# A helical minibinder against a DUF3575 protein from Archangium gephyra

The target was a DUF3575 domain-containing protein from Archangium gephyra, and the sequence used may represent only one domain of it. The binding site combined several strands, a short helical segment and neighbouring loops, offering exposed hydrophobic side chains alongside polar groups. The starting design was a 63-residue minibinder that met this site with two helices.

Target sequence: MMTFLAEAAVSLSLTVLPLVTHSPQPAPQATLNVLTVNPADLLSGIASIEYERVVAPWLGLSGGVAVWSFRGILLPGGEPSFVGLAPELGARFHLMSNAPGGFWLGPTVMVGALFAREGGELARNWSWGVALAAGYTFILDEHLVFQIGGSSGVIDHGEGIVWSPRLRLALGVTF

Starting binder sequence: SRKRLARLATRQHILGIERRFAMLDVLAEAARDGGESAEEILEKLQAVDRETLAKMKEVEKAV

Predicted structure:
């Protein structure tokens, strides 16, 4: 009786110990963070940066900031008429359950603060927007990210709803 | 004023979206035709940008 208990204890220890003490990941394969920029937003006068955190194989959460300046992109256009600062949030449903890679879609929301100078005074206003985004994330060499996709949604700067499609040709890193 | 800033942001945002579509049209036409040089394509894109900036300045004056 005591011999069987000792053998069982040793067997469990030998089974569990390799799982606890081994690092079966000789190279990191799980990348949970993605940091990107989207040069395609510049065509609309928007500079942006985005971070995604993978929270499940099928789900990523995104956060970012966009700056609206609506000036020249190939021809410097002087001073902008106003500046906008827009934090953005989103959820990405990764349909291949291989986040952050592969095909994804999901909602985004944003709130914008608008600023302009009017005769020495600072004018301020608020914007809001919602969109549905979809895209595909390519991961190269386990750390380089390229994304293609876009979104369609609406924005209201305080004068009514504007249809706001965006193109995504994003570049970045995963880590 | 808030009202002026709202009109300004709305109208210039629309112009920015229109610029993107116009520039994409230039690129799509160039890809389909295949006969244009890079310089010709760049000049067409710059023309779109120039026209958009002029419209944005007109909006700034009108609001």
């Amino acid at each position: 009786m005591m011999t069987f208990l000792a053998e069982a204890a040793v067997s469990l220890s030998l089974t569990v110990l390799p799982l606890v003490t081994h690092s079966p990941q000789p190279a990191p394969q799980a990348t949970l963070n993605v940091l990107t920029v989207n040069p395609a937003d510049l065509l609309s006068g928007i500079a942006s940066i985005e971070y995604e955190r993978v929270v499940a194989p099928w789900l990523g959460l995104s956060g970012g900031v966009a700056v609206w300046s609506f000036r020249g992109i190939l021809l410097p256009g002087g001073e902008p008429s106003f500046v906008g600062l827009a934090p953005e949030l989103g959820a990405r449903f990764h349909l291949m359950s291989n986040a952050p890679g592969g095909f994804w879609l999901g909602p985004t929301v944003m709130v914008g603060a608008l600023f302009a100078r009017e005769g020495g005074e600072l004018a301020r206003n608020w914007s809001w927007g919602v969109a549905l985004a979809a895209g595909y994330t390519f991961i190269l060499d386990e750390h380089l990210v390229f994304q293609i996709g876009g979104s369609s949604g609406v924005i209201d700067h305080g004068e009514g709803i504007v249809w706001s499609p965006r193109l995504r040709l994003a570049l970045g890193v995963t880590f | 004023s808030r009202k002026r800033l709202a009109r300004l942001a709305t109208r210039q945002h629309i112009l920015g979206i229109e610029r993107r579509f116009a520039m994409l049209d230039v690129l799509a036409e160039a890809a389909r035709d295949g006969g244009e040089s890079a310089e010709e394509i760049l000049e067409k894109l710059q023309a779109v940008d120039r026209e958009t900036l002029a419209k944005m300045k007109e909006v700034e004056k009108a609001v």

All structures here were computer models, and each effect on binding was a prediction from scoring those models, not a measurement. Mutations were made only in the binder, and each mutant was built from and compared with the best design so far.

## Helix 1 and the surrounding target loops

The mutant with phenylalanine in place of Met23 scored level with the starting design and was not kept. Methionine had rested against target Ile73, whereas the ring reached target Leu43 and Leu74. Binder Gln46 also lost touch with Leu74, so the mutation appeared to redistribute hydrophobic contact with little net gain.

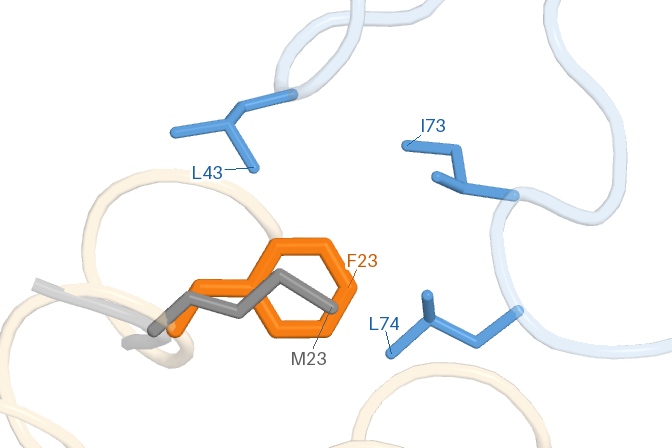
Phenylalanine (orange) in place of Met23 (gray), with target Leu43, Ile73 and Leu74 in blue. Here and below, any dashes link polar atoms that lie close in one sampled model; the text follows the consensus of the predictions, so the two can differ.

Serine in place of Arg7 was expected neither to help nor to hurt, and arginine stayed. Packing against target Glu159 gave way to a hydrogen bond with the same residue, while binder Gln12 lost contact with target Phe82. Despite the acidic neighbour, a positive charge seemed dispensable here.

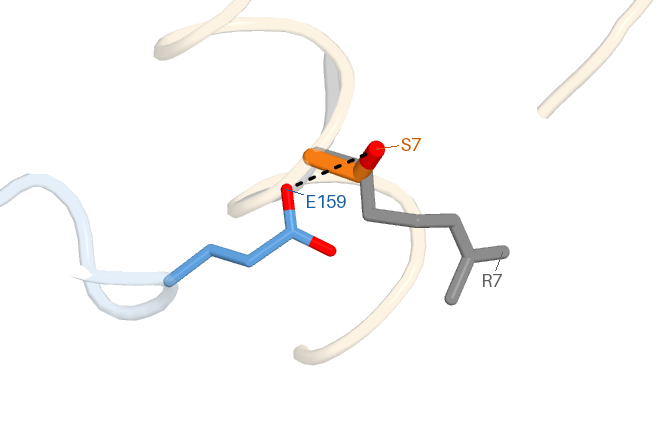
Serine in place of Arg7, beside target Glu159.

With tyrosine in place of both Met23 and Leu53, the next mutant tied with the starting design and was set aside. Tyr23 exchanged target Ile73 for Leu43. Leu53 had lain against target Arg71, Gly72 and Gly77, but the bulkier ring only grazed Gly78. Binder Arg19 gained loop contacts, including a hydrogen bond to the backbone of target Phe70, perhaps offsetting packing lost at binder Gln12 and Gln46.

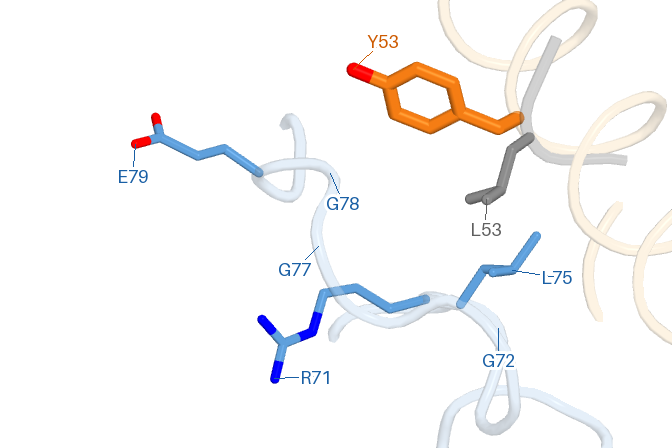
Tyrosine in place of Leu53, with target Arg71, Gly72, Gly77 and Gly78.

Methionine in place of Arg20 outperformed the starting design in silico, giving a new best design so far. Arginine had packed against target Leu43 and Pro165 and hydrogen-bonded to target Ser44 and the Pro165 backbone. Methionine kept the packing without those bonds, while binder His13 reached target Val162 and binder Phe21 reached target Trp163. Shielding a charge from water is costly, so a neutral, flexible side chain may have suited this largely nonpolar patch better.

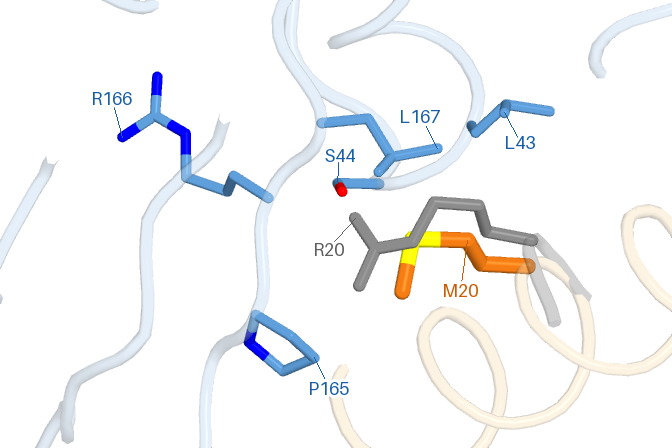
Methionine in place of Arg20, among target Leu43, Ser44 and Pro165.

## Helix 2 and neighbouring positions on helix 1

A mutant carrying serine in place of Arg50 and leucine in place of Met56 scored about the same as the best design so far and was dropped. Serine did not maintain arginine's contact with target Leu75, and position 56 shifted from target Phe70 to Arg71. Binder Thr10 also left target Val162. Unless the mutations compensated for each other, the Arg50 contact contributed little.

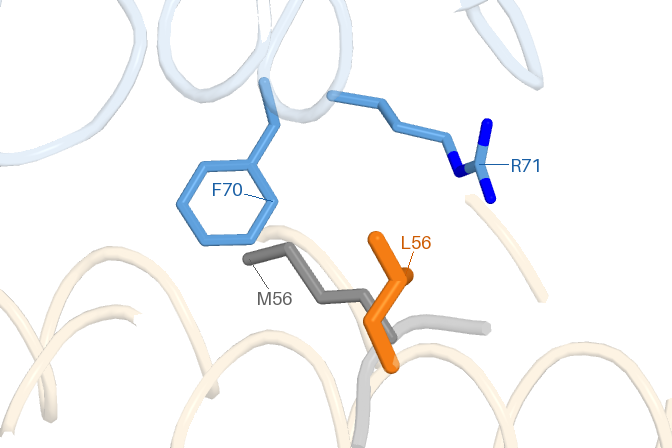
Leucine in place of Met56, near target Phe70 and Arg71.

Serine in place of Ala9, together with glutamate in place of Lys57, made no appreciable difference in silico, and neither was retained. Serine sat against target Phe82 and His157 as alanine had, its hydroxyl gaining no hydrogen bond to the target. Lys57 had only brushed target Glu79 and glutamate made no lasting contact, which may explain why the charge reversal was tolerated.

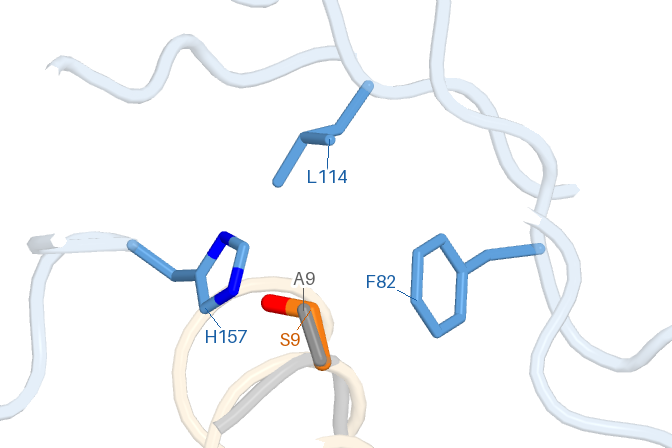
Serine in place of Ala9, with target Phe82, Leu114 and His157.

On its own, tyrosine in place of Leu53 matched the best design so far and was not adopted. In this background both side chains packed against target Arg71, so the ring found no new partner. Binder Met23 settled against target Leu43 and Ile73, without a predicted benefit.

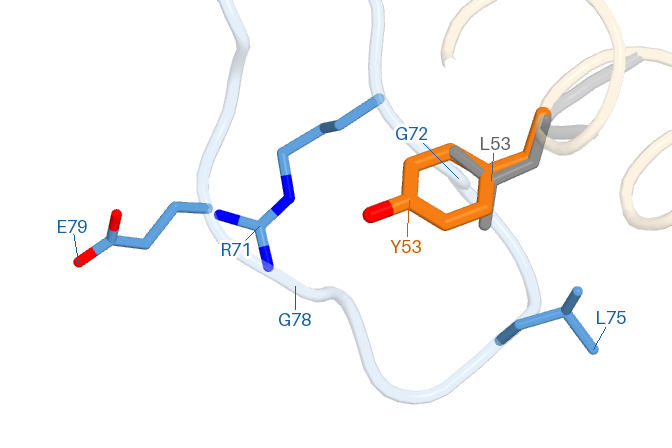
Tyrosine in place of Leu53, beside target Arg71, Gly72 and Leu75.

Introducing tyrosine in place of Leu42 and glutamine in place of Arg50 left predicted binding essentially unchanged, so both original residues remained. Tyrosine turned a glancing contact with target Leu74 into fuller packing, and glutamine lay against target Leu75 as arginine had. Extra coverage of this loop's leucines apparently offered little.

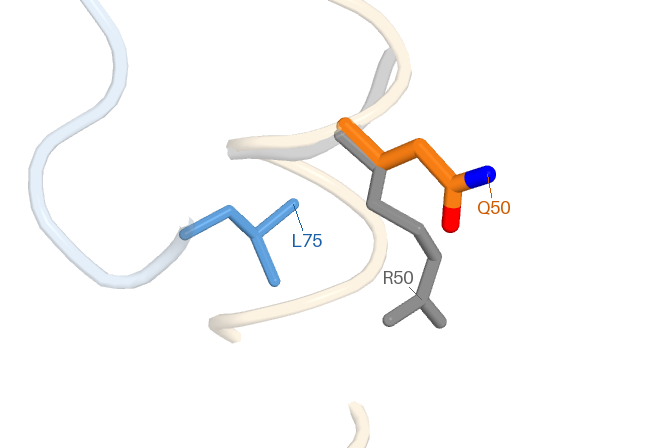
Glutamine in place of Arg50, next to target Leu75.

Serine in place of Ala6 also scored on a par with the best design so far and was passed over. Alanine had touched target Gly158 and Glu159; serine kept Gly158 and hydrogen-bonded to target Asn125 and the backbone of target His157. Such bonds replace ones to water, which could account for the lack of gain.

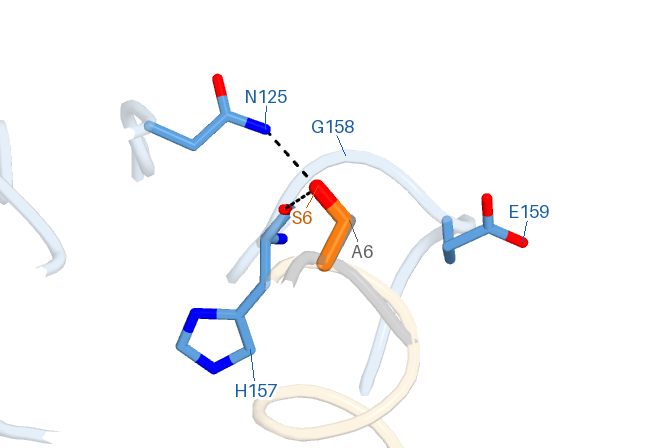
Serine in place of Ala6, with target Asn125, His157, Gly158 and Glu159.

No net effect was expected from valine in place of Ile17 combined with methionine in place of Gln46, and the pair was discarded. The smaller valine still met target Pro165, preserving a nonpolar contact. Methionine covered target Leu75 as well as the Leu74 that glutamine had touched, again suggesting a limited return from more packing on these leucines.

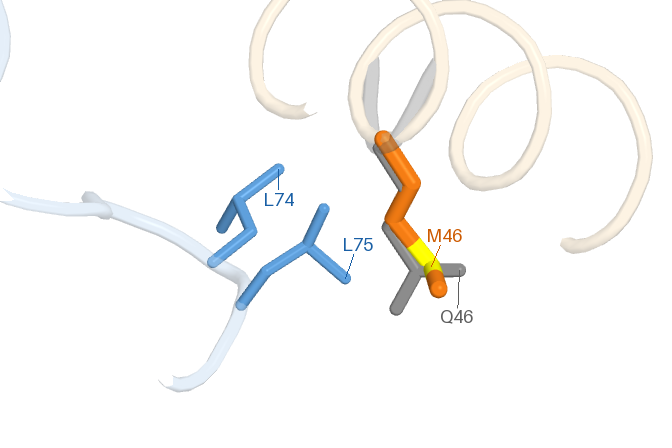
Methionine in place of Gln46, beside target Leu74 and Leu75.

## The binding face of helix 1

The mutant with alanine in place of Gly16 and tyrosine in place of Met23 scored above the best design so far and succeeded it. Glycine had scarcely reached target Leu43, whereas alanine's methyl group packed against target Phe70; alanine also generally stabilizes helices relative to glycine. Tyrosine replaced methionine's marginal contacts with packing on target Leu43 and Ile73 and a hydrogen bond to the Ile73 backbone. Tyr23 had brought no gain earlier, but with a different partner mutation and background, so neither mutation could be credited alone.

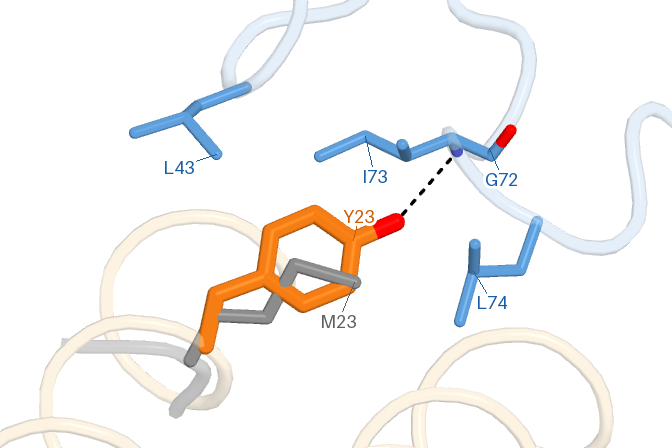
Tyrosine in place of Met23, with target Leu43, Gly72, Ile73 and Leu74.

Isoleucine in place of Val26 was neutral in silico and was not carried forward. Neither side chain made steady contact with the target, consistent with a conservative change outside the interface.

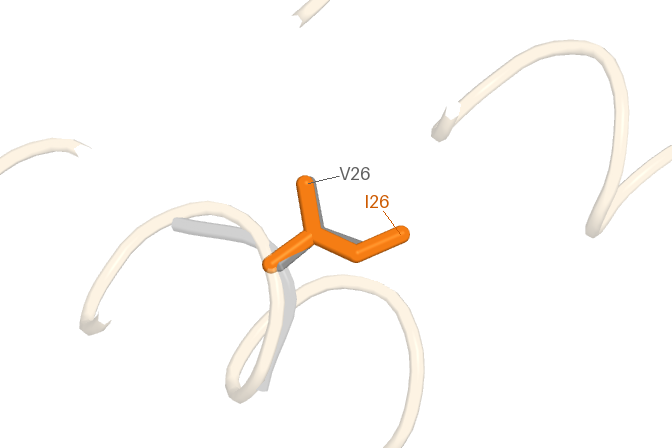
Isoleucine in place of Val26, with no target residue near enough to be shown.

Valine in place of His13, paired with isoleucine in place of Asp49, scored far below the best design so far and was rejected. Histidine had nestled among target Phe70, Ile155, His157 and Val162 and hydrogen-bonded to His157; valine kept only the packing with Phe70 and His157. Aspartate had hydrogen-bonded to the backbone of target Ile73, Leu74 and Leu75, which isoleucine's hydrocarbon side chain could not do, and the position lost steady contact altogether. Either loss, or both, could have caused the large drop.

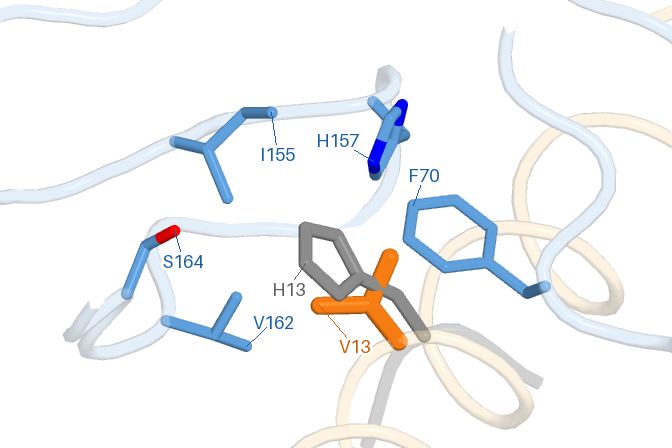
Valine in place of His13, among target Phe70, Ile155, His157 and Val162.

Glutamine in place of Arg2 with histidine in place of Arg19 performed much like the best design so far, which stood. Position 2 remained at the fringe of target Arg124 and Asn125. Arg19 had hydrogen-bonded to the backbone of target Phe70 and Arg71, whereas histidine bonded to that of target Leu43 and touched target Leu74. Binder Tyr23 lost its hold on target Ile73, suggesting that this region accepted alternative arrangements.

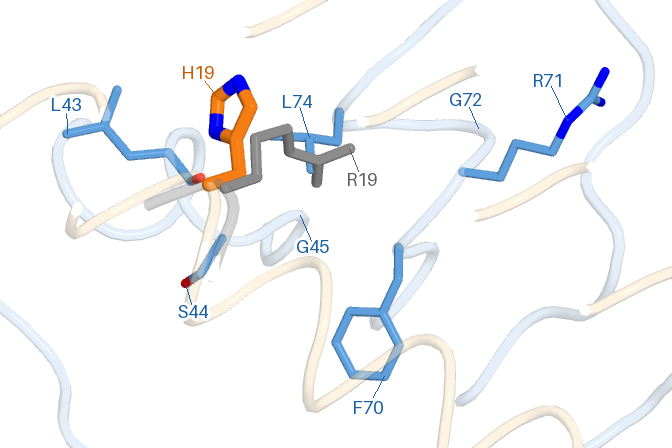
Histidine in place of Arg19, with target Leu43, Phe70, Arg71 and Leu74.

A mutant combining isoleucine in place of Leu5 and asparagine in place of Ala6 underperformed in silico and was abandoned. Leucine had fitted among target Phe82, Leu114, Phe115, Ala123, Arg124 and Asn125. Isoleucine, which branches closer to the backbone, reached only Leu114, Phe115 and Ala116. Asparagine kept alanine's contacts and added a hydrogen bond to Asn125, as the tolerated serine had. Poorer packing at position 5 was thus a plausible cause, though it was not tested separately.

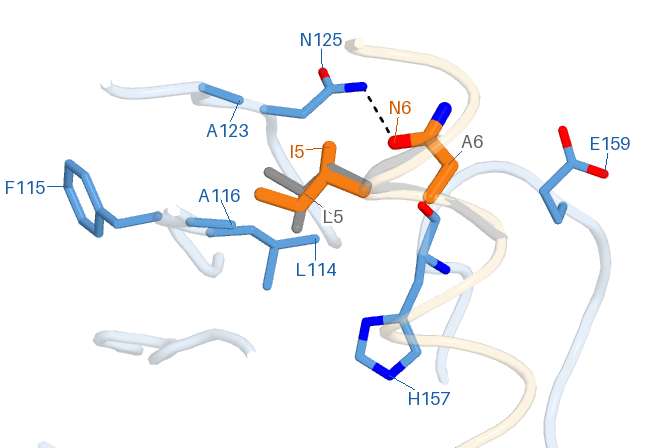
Isoleucine in place of Leu5 and asparagine in place of Ala6, near target Leu114, Phe115, Asn125 and Glu159.

Tyrosine in place of Phe21 and glutamate in place of Leu24 were together expected to hurt binding severely, and neither was kept. Phenylalanine had packed against target Trp163 and Pro165, but tyrosine only skimmed Pro165. Leucine's contact with target Leu167 vanished with glutamate, and binder Arg19 lost its hydrogen bonds to the backbone of target Phe70 and Arg71. Both mutations brought polar groups to a hydrophobic surface, a likely source of the penalty.

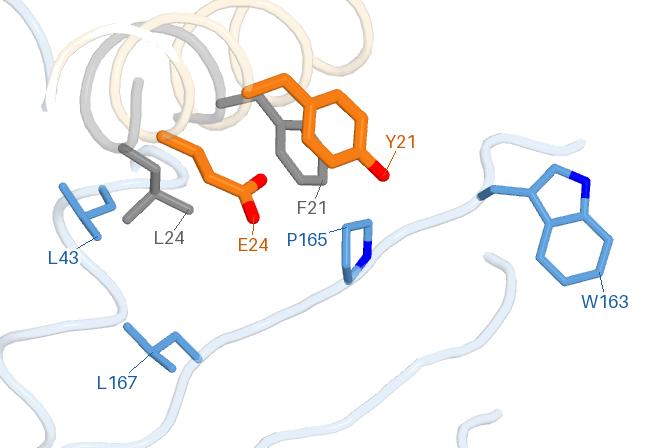
Tyrosine in place of Phe21 and glutamate in place of Leu24, with target Trp163, Pro165 and Leu167.

## The region around target Ser44 and the Phe70–Leu75 loop

With glutamine in place of Arg19 and glutamate in place of Asp49, the mutant outperformed the best design so far in silico and took its place. Glutamine traded arginine's bonds to the backbone of target Phe70 and Arg71 for one to that of target Leu43. Glutamate preserved the hydrogen bonds to the backbone of target Ile73, Leu74 and Leu75 and added packing on Leu74. Binder Ala16 and Met20 now met target Ser44, and binder Gln12 bonded to Arg71, although binder Tyr23 left Ile73. The longer acid may have fitted the loop better, but its contribution was not separated from that of Gln19.

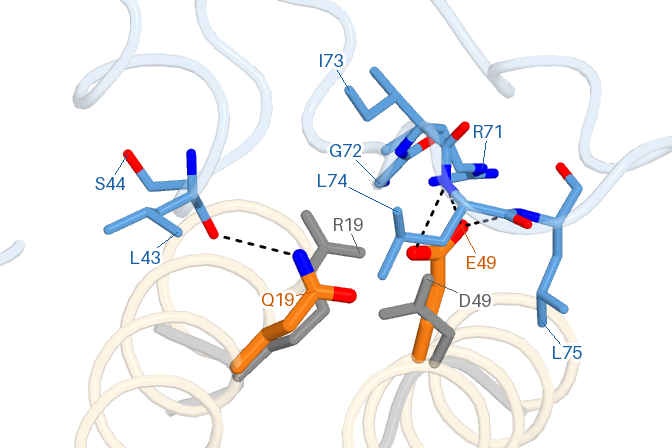
Glutamate in place of Asp49 and glutamine in place of Arg19, with target Leu43, Ser44, Ile73, Leu74 and Leu75.

Glutamate in place of Ile17, alongside glutamine in place of Glu60, scored below the best design so far and was not retained. Position 17 gave up nonpolar packing on target Pro165, which valine had preserved, for a hydrogen bond to target Ser164. Gln60 still bonded to target Ser81 but, being uncharged, lost the salt bridge with target Arg71. Either change could have accounted for the decline.

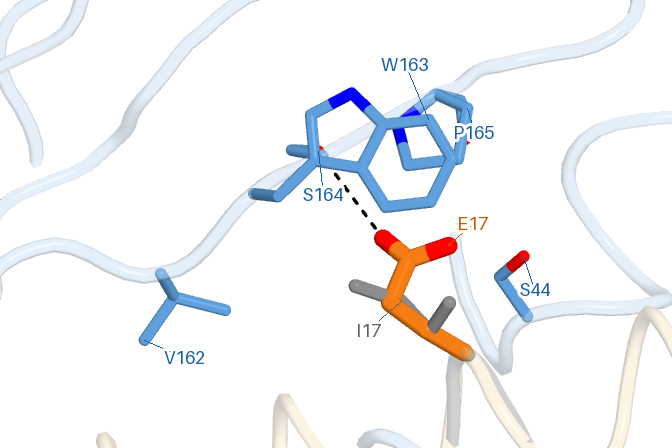
Glutamate in place of Ile17, near target Ser164 and Pro165.

The mutant bearing glutamine in place of Ala16 and methionine in place of Arg50 underperformed in silico and was rejected. Glutamine kept alanine's contacts with target Ser44 and Phe70 and added a hydrogen bond to Ser44. However, binder Gln12 lost its bond to target Arg71, binder Gln19 its bond to target Leu43, and binder Met20 its packing on Ser44. Methionine met target Leu75 as arginine had, so crowding at position 16 seemed the likelier explanation, although no mutant isolated it.

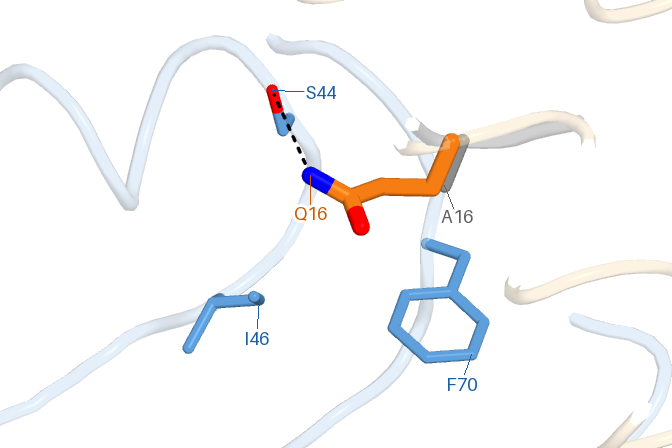
Glutamine in place of Ala16, with target Ser44, Ile46 and Phe70.

## The resulting interface

The best design overall carried alanine in place of Gly16, glutamine in place of Arg19, methionine in place of Arg20, tyrosine in place of Met23 and glutamate in place of Asp49. It scored far above the starting design, and its interface was predicted with confidence.

Final binder sequence: SRKRLARLATRQHILAIEQMFAYLDVLAEAARDGGESAEEILEKLQAVERETLAKMKEVEKAV

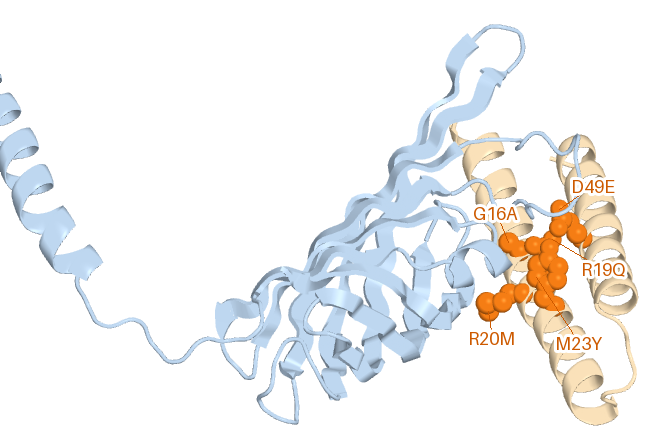
The final complex, with the target in pale blue, the binder in pale orange and the side chains that differ from the start as orange spheres.

Along helix 1, the predictions favored binder Leu5 in the pocket by target Phe82 and Leu114, and binder His13 packing and hydrogen-bonding at target His157. They favored a small alanine at binder position 16 against target Phe70, and nonpolar side chains at 17, 20 and 21 over the target surface formed by Leu43, Trp163 and Pro165. Binder Gln19 and Tyr23 flanked this patch at target Leu43. On helix 2, the preferred residues were acidic: glutamate at 49 to accept hydrogen bonds from the target's Ile73–Leu75 backbone, and at 60 to pair with target Arg71. Apart from Met20, these preferences rested on paired mutations and were correspondingly less certain.

Added packing on target Leu74 and Leu75 from binder positions 42 and 46 brought no predicted gain, and new hydrogen bonds were no guarantee of one. The predictions argued against isoleucine at binder position 5, valine at 13, a long side chain at 16, charged or more polar residues at 17, 20, 21 and 24, and removal of the acids at 49 and 60.